Client: The target is a bacterial DUF86 domain-containing protein, or possibly one domain of it: MSETHNEARYCRRHIQDMIDYCQKVLSNTEGLDHEAFSTDTLVYDATLRNLELIGEAAIHIPGDLRDAHPEIYWRRFIATRNRLVHGYWGIDDDVIWDVIRTDVPRLLPELRNLLNEVNKESG

The starting nanobody is: QVKLEESGGGLVQAGGSLRLSCAASERTVIKYPMAWFRQAPGAEREFVAVIKGSSGRTYYADSVKGRFTISRDNAKVTVYLQMNNLKREDTAVYFCAVKKKIGALSSPEAYGYWGQGTQVTVSS

Predicted structure:
Amino acid sequence: MSETHNEARYCRRHIQDMIDYCQKVLSNTEGLDHEAFSTDTLVYDATLRNLELIGEAAIHIPGDLRDAHPEIYWRRFIATRNRLVHGYWGIDDDVIWDVIRTDVPRLLPELRNLLNEVNKESG
Amino acid sequence: QVKLEESGGGLVQAGGSLRLSCAASERTVIKYPMAWFRQAPGAEREFVAVIKGSSGRTYYADSVKGRFTISRDNAKVTVYLQMNNLKREDTAVYFCAVKKKIGALSSPEAYGYWGQGTQVTVSS
């Protein structure tokens, strides 16, 4: 296999992973208010894991592709992942709730657009 | 090191009221969520109520909503739990705690500083 096919396939995989994790965040928190999310241990833990995985997949997308798409808040999701991985108690659930309700819904359509662009360019 | 001292527990008849207090040794704790948990004999520690440091927003376990009120006096660095219309199932040791880790507000594992506990006993 050529390196170009492997690189495109690798990139598409991580973009698709981000889309899938965004969908899980939205589906798992559907219909919850802030209180319900913040006090349901199972939903809370599952959602934080998916937020962590969004940022992890973002790290693996090539830097030049990320730079070409500044409409996507790459740094915000990577920073969220870094805080969650370290168990850093400086991030509170108000911040997490805002990521769920504002940033993830905004991210999902932009990722779909990016995936379509990557698919067209690679044929 | 943060020290938490609970007080105000005791014996009370069903339908009665108690007010628990939790005094903290360091003012820095007021910026973090502070919560009450309770533990009955042979049971796991159960979330009761929390007050958030940044917003002052409060959340309650379903079993105590409408009967218990958490509040905080920032000048005294003290958290209160006003318990009204007490029921036999409210009998437990009540613990004050400060959240230290990322985790649900209701998860005991997210709390790093704990008081010694104060006994509340509700007689029928």

Consultant: The structures and binding effects here are computed rather than measured, and they may be mistaken.

Client: Numbering sequentially along each chain, the first step is L105→H in the binder's CDR3. The leucine rests against target S38, and their backbones share a hydrogen bond. What happens?

Consultant: It is predicted to be strongly deleterious. No reliable binding arrangement emerges, so there are no new contacts to read. A rigid, polar ring may fit poorly where leucine sat.

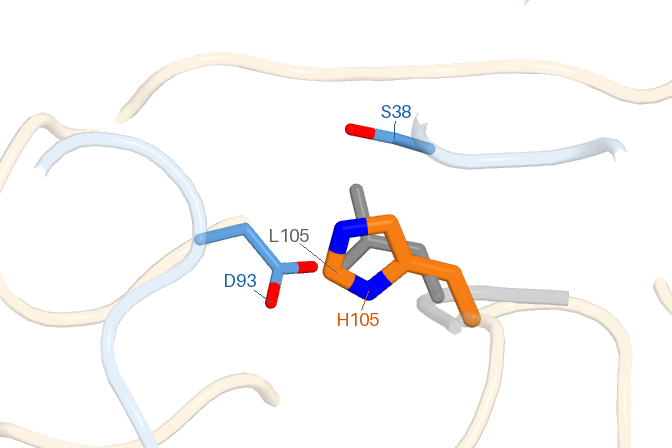
Binder L105→H near target S38 and D93, with the old side chain gray, the new one orange and target residues blue. Here and below, any dashes link polar atoms that lie close in one sampled model; only those that persist from model to model count as bonds in the text.

Client: What about I102→E in the starting design? This CDR3 isoleucine lies against target L84, G87, Y88 and I91.

Consultant: That ranks better and becomes the best design so far. The glutamate touches target L48, L84, G90 and I91, and hydrogen-bonds to the I91 backbone. Its carbon stem probably preserves some nonpolar packing while its tip satisfies a backbone group, which isoleucine's side chain cannot do.

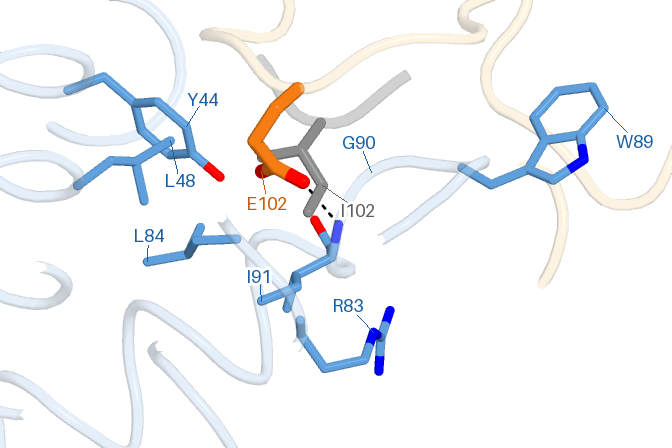
Binder I102→E among target residues including L48, L84, G90 and I91.

Client: Keeping E102, take Y32→W/A104→Q. The binder's Y32, in CDR1, leans on target W89, and its A104, in CDR3, sits against target T41 and Y44.

Consultant: The pair is a large predicted loss, and the nanobody cannot be placed with confidence. Both side chains grow, so crowding is plausible, but I can't say at which site.

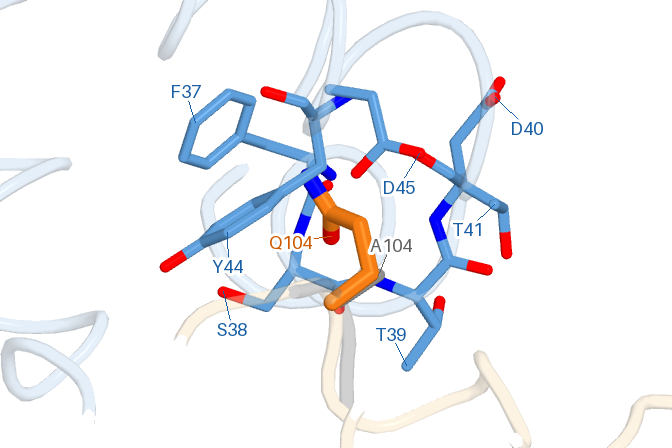
Binder A104→Q, laid onto the earlier design's pose, near target T41 and Y44.

Client: And Y32→F/S106→K? Besides that tyrosine on target W89, this changes a CDR3 serine that touches target T39 and hydrogen-bonds to its backbone.

Consultant: It ranks far worse, with no dependable model of the complex. Both replacements remove a hydroxyl, and lysine adds length and charge. This step alone doesn't separate their effects.

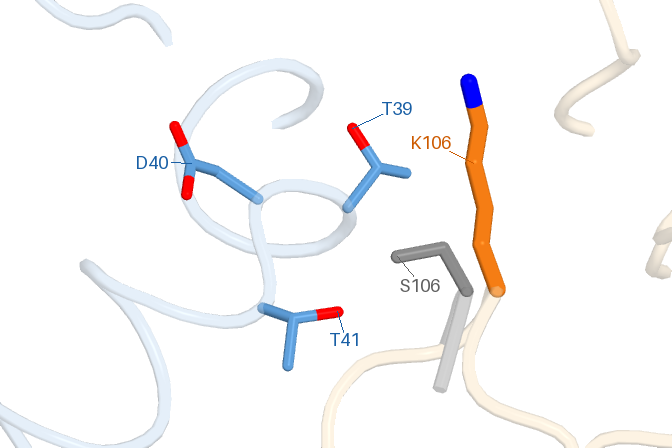
Binder S106→K beside target T39, D40 and T41.

Client: Next is K52→G/A104→V. The CDR2 lysine now forms salt bridges with target D92, D93 and D94, and the alanine meets target T41 and Y44.

Consultant: Together they are expected to hurt badly, and the binder's placement becomes uncertain. Glycine gives up the positive charge facing an acidic patch, while valine brings branching to a possibly tight spot. Either could be responsible.

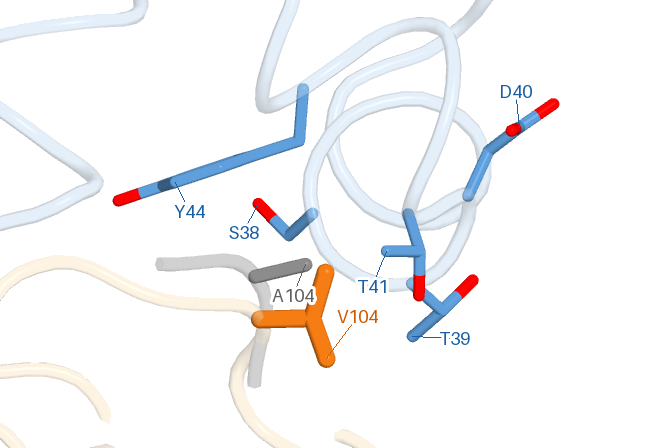
Binder A104→V near target T39, T41 and Y44.

Client: What does S106→K do alone, replacing the serine bonded to target T39's backbone?

Consultant: It is a large predicted loss, again without a credible pose. This replacement is therefore enough to account for the earlier result with Y32→F. A short hydroxyl side chain probably reaches that backbone in a way a long lysine cannot.

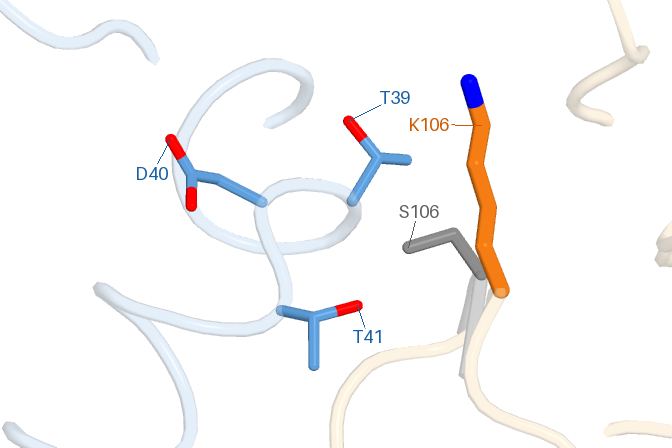
Binder S106→K with target T39, D40 and T41.

Client: Consider A104→L/L105→F. The alanine contacts target T41 and Y44. The leucine has its backbone bond to target S38 and now touches both S38 and D93.

Consultant: This ranks far below the best design so far and yields no trustworthy complex. Enlarging neighboring residues may keep CDR3 from settling against the target, though neither replacement can be singled out.

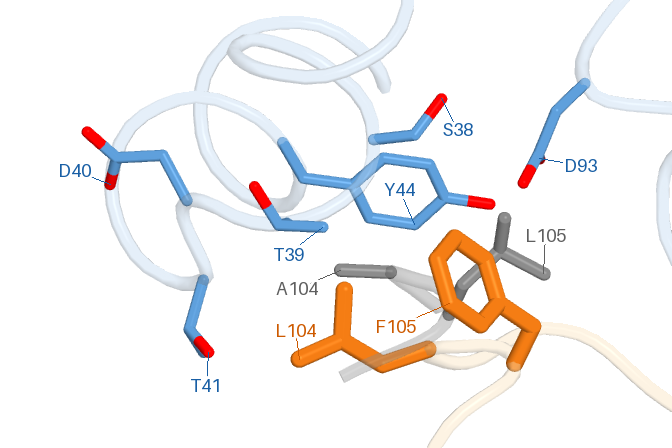
Binder A104→L/L105→F near target S38, T41, Y44 and D93.

Client: How about just A104→P, at the same contact with target T41 and Y44?

Consultant: Proline is predicted to be highly deleterious, leaving the pose unresolved. It is fairly small, but it restricts the backbone and removes an amide hydrogen. Loop shape may matter here as well as space.

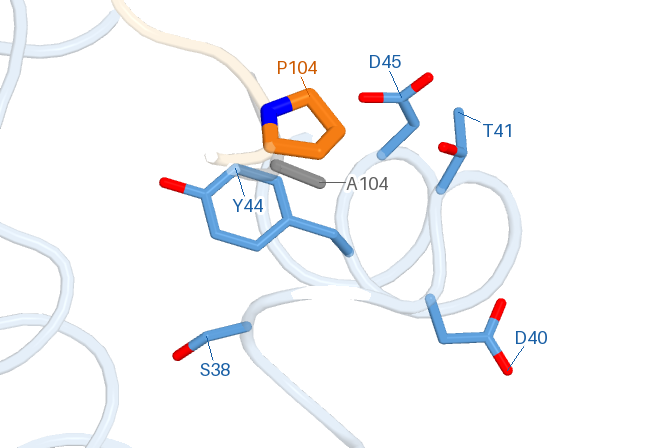
Binder A104→P near target S38, T41 and Y44.

Client: Now Y32→F/S55→D. The tyrosine rests on target W89, while the CDR2 serine has no lasting contact with the target.

Consultant: This is a predicted gain, and both replacements join E102 in the best design so far. Neither new residue holds a steady target contact in this model, so the contacts don't explain the gain, and I can't credit one over the other.

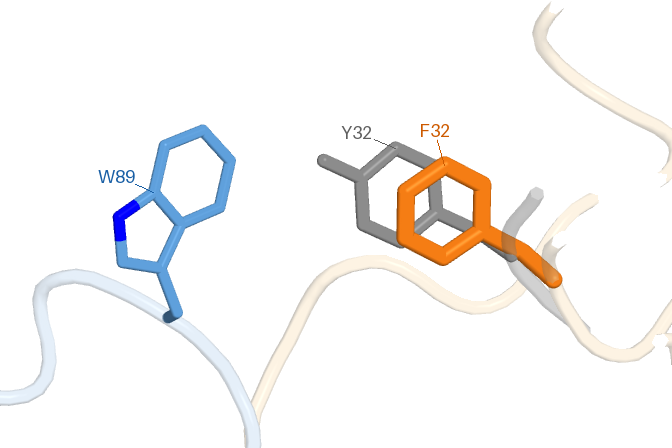
Binder Y32→F beside target W89.

Client: From there, what about L105→F alone? The leucine still touches target S38 and D93, with the backbone bond to S38.

Consultant: It ranks much worse, although phenylalanine keeps those contacts. Others even appear: binder F47 meets target T39, binder Y60 makes a backbone hydrogen bond to target E35, and binder E102 hydrogen-bonds to target Y44. The contacts don't account for the loss. As with histidine, a ring may suit this spot poorly, and extra contacts need not mean stronger predicted binding.

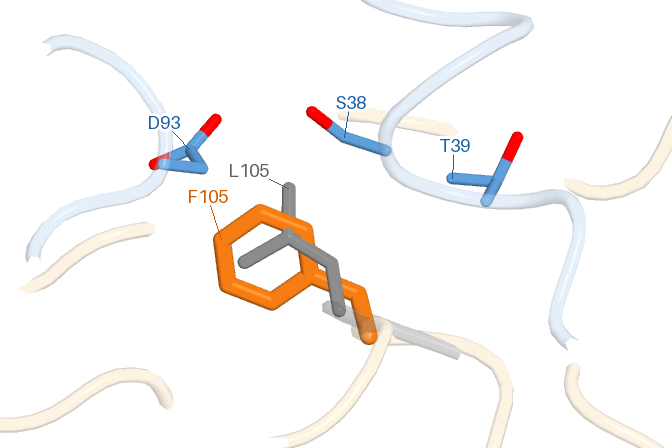
Binder L105→F with target S38, T39 and D93.

Client: Take S54→A/S106→D. The binder's S54, in CDR2, only grazes target D94, and its S106 bonds to the backbone of target T39.

Consultant: That is expected to hurt severely, and no convincing pose is found. Aspartate cannot donate a hydrogen bond as serine does, and it would bring negative charge near target D40. That is a plausible cause, but S54→A may contribute.

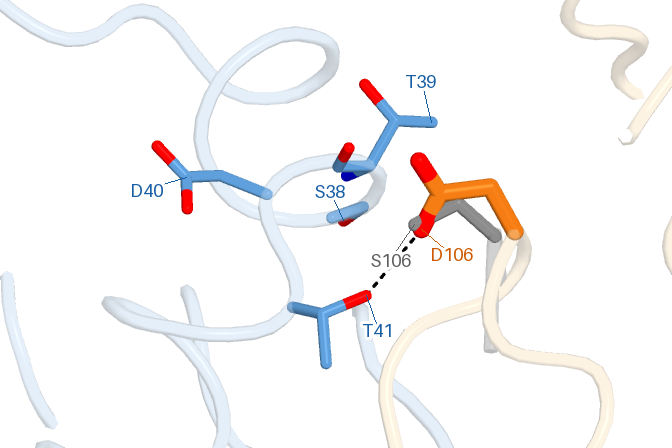
Binder S106→D near target S38, T39, D40 and T41.

Client: What of L105→P/S107→F, both in CDR3? The leucine holds target S38 and touches D93, and the serine just brushes target T41.

Consultant: The result is a heavy predicted loss, with no clear docking position. Proline lacks the amide hydrogen that the backbone bond to target S38 may need, and phenylalanine could crowd target T41. Their shares are unknown.

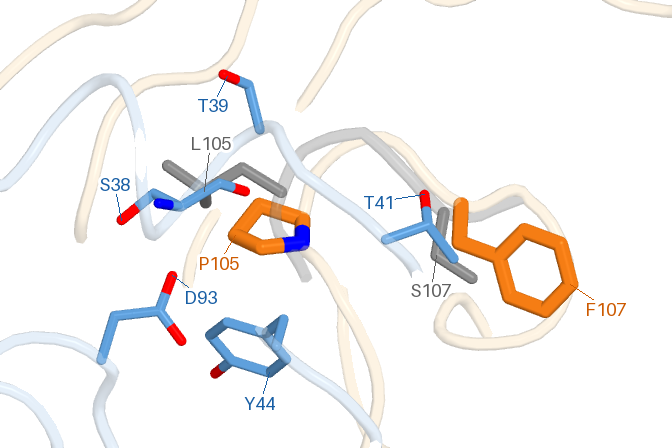
Binder L105→P/S107→F near target S38, T41 and D93.

Client: And E102→L? The glutamate lies against target L48, L84, G90 and I91, and bonds to the I91 backbone.

Consultant: Leucine is predicted to be strongly deleterious. It still touches target L48, L84 and I91, but the G90 contact and the hydrogen bond disappear. Together with the comparison to isoleucine, this suggests that the site rewards a polar tip despite its nonpolar lining.

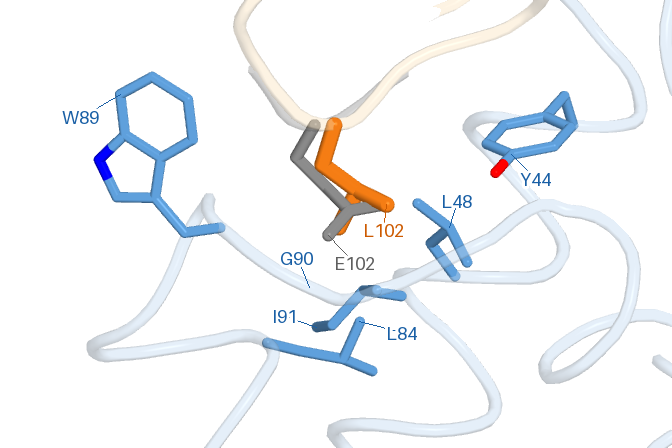
Binder E102→L among target L48, L84, G90 and I91.

Client: Suppose we take K100→L/E102→V. The CDR3 lysine lies along target W89, and the glutamate has the contacts just described.

Consultant: The combination ranks worse. Binder L100 hardly reaches target W89, and V102 touches target G87 and I91 without the hydrogen bond. Binder F47 picks up target T39. Weaker packing and the missing bond could both matter, though the contacts don't show why this loses less than E102→L.

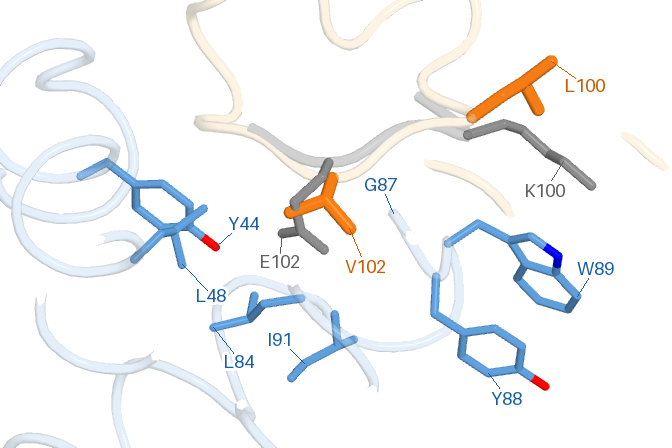
Binder K100→L/E102→V near target L84, G87, W89 and I91.

Client: Next, Y59→N/L105→F. The CDR2 tyrosine covers target E35 and T39, and the leucine sits on target S38 and D93.

Consultant: They are expected to hurt greatly, and the model offers no reliable placement. Asparagine would cover less surface than tyrosine, but L105→F is already a large predicted loss alone, so this says little about position 59.

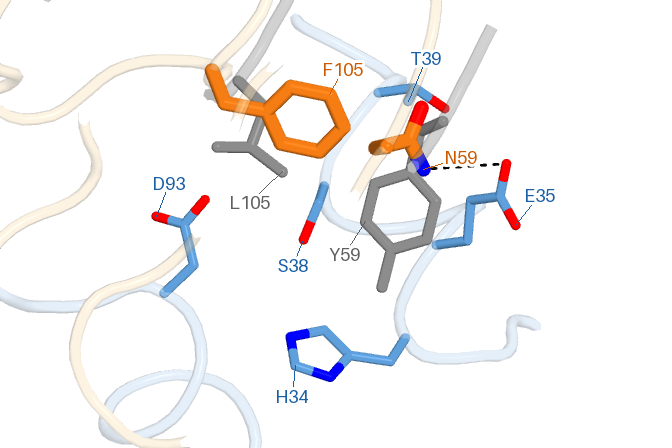
Binder Y59→N/L105→F near target E35, S38, T39 and D93.

Client: How does G103→T/S107→L fare? These CDR3 residues make only glancing contact, the glycine with target Y44 and the serine with target T41.

Consultant: It ranks far worse, without a well-defined complex. A light contact doesn't guarantee spare room, and glycine may allow a bend that threonine resists. Both are inferences, since neither replacement is isolated.

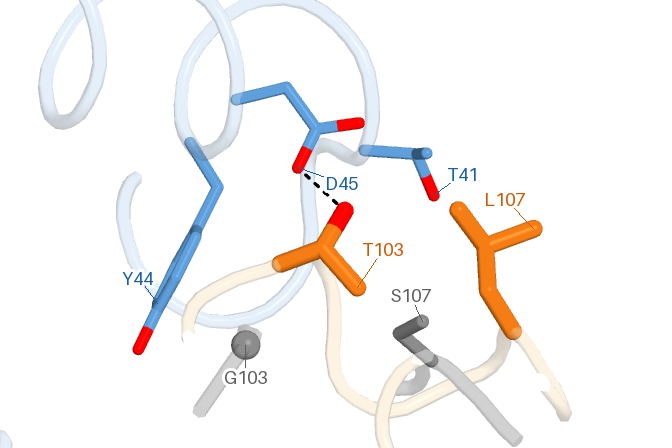
Binder G103→T/S107→L near target T41, Y44 and D45.

Client: What about K31→S/K101→Y? The first lysine, in CDR1, has no persistent target contact, and the second, in CDR3, skims target G90.

Consultant: This is predicted to be beneficial, and both are carried into the best design so far. Binder S31 makes no steady contact, Y101 still only skims target G90, and binder A104 now also touches target T39. The loop may settle a little differently, but the contacts reveal no clear cause or which replacement matters.

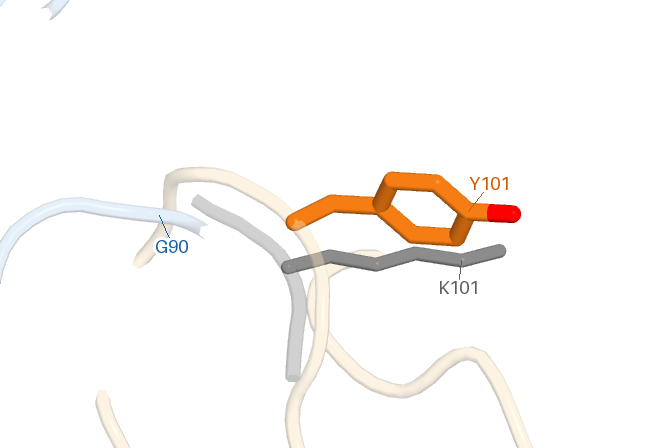
Binder K101→Y beside target G90.

Client: And S106→G, at the serine that touches target T39 and bonds to its backbone?

Consultant: It is a predicted loss. Glycine drops the hydrogen bond and only brushes target S38, T39 and T41. Elsewhere, binder F47 meets target T39, binder K52 forms a salt bridge with target D92, and binder Y60 makes a backbone hydrogen bond to target E35. These apparently don't compensate. Lysine here ranks worse too, which points to the value of serine's small hydroxyl side chain.

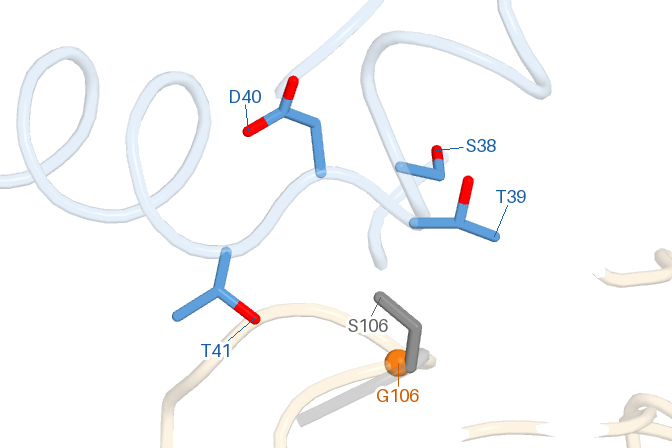
Binder S106→G near target S38, T39, D40 and T41.

Client: Which design is best overall?

Consultant: The one carrying K31→S/Y32→F/S55→D/K101→Y/I102→E. It ranks far better than the start, and its predicted interface is moderately confident.

Its sequence is: QVKLEESGGGLVQAGGSLRLSCAASERTVISFPMAWFRQAPGAEREFVAVIKGSDGRTYYADSVKGRFTISRDNAKVTVYLQMNNLKREDTAVYFCAVKKYEGALSSPEAYGYWGQGTQVTVSS

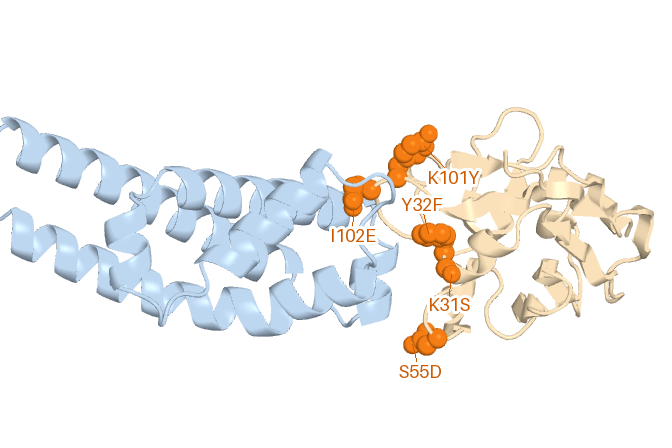
The whole final complex, with the target pale blue, the binder pale orange and side chains that differ from the start as orange spheres.

Client: So what does this target want from a binder?

Consultant: The predictions favor a closely fitted CDR3. At binder position 102, they prefer glutamate, which packs against target L48, L84 and G90 and hydrogen-bonds to the I91 backbone. They also favor alanine at 104 against target T39, T41 and Y44, leucine at 105 with its backbone bonded to target S38, and serine at 106 bonded to the T39 backbone.

The supporting contacts are less well tested. In the final model, binder F32, K100 and Y113 pack around target W89, and K100 also shares a backbone hydrogen bond with target G90. Positive side chains meet the acidic patches: binder K52 pairs with target D93 and D94, binder R57 with D94, and framework K65 with target E35. Binder Y59 covers target E35 and T39, and binder S54 hydrogen-bonds to target D94. Binder D55 sits close to that same negative D94, so its presence doesn't show that an acid is preferred there.

The predictions argue against purely nonpolar side chains at 102, proline at 104, aromatic rings at 105, and lysine or glycine at 106. Added bulk at 103, 104 or 107 also looks unfavorable, though that evidence comes only from paired replacements.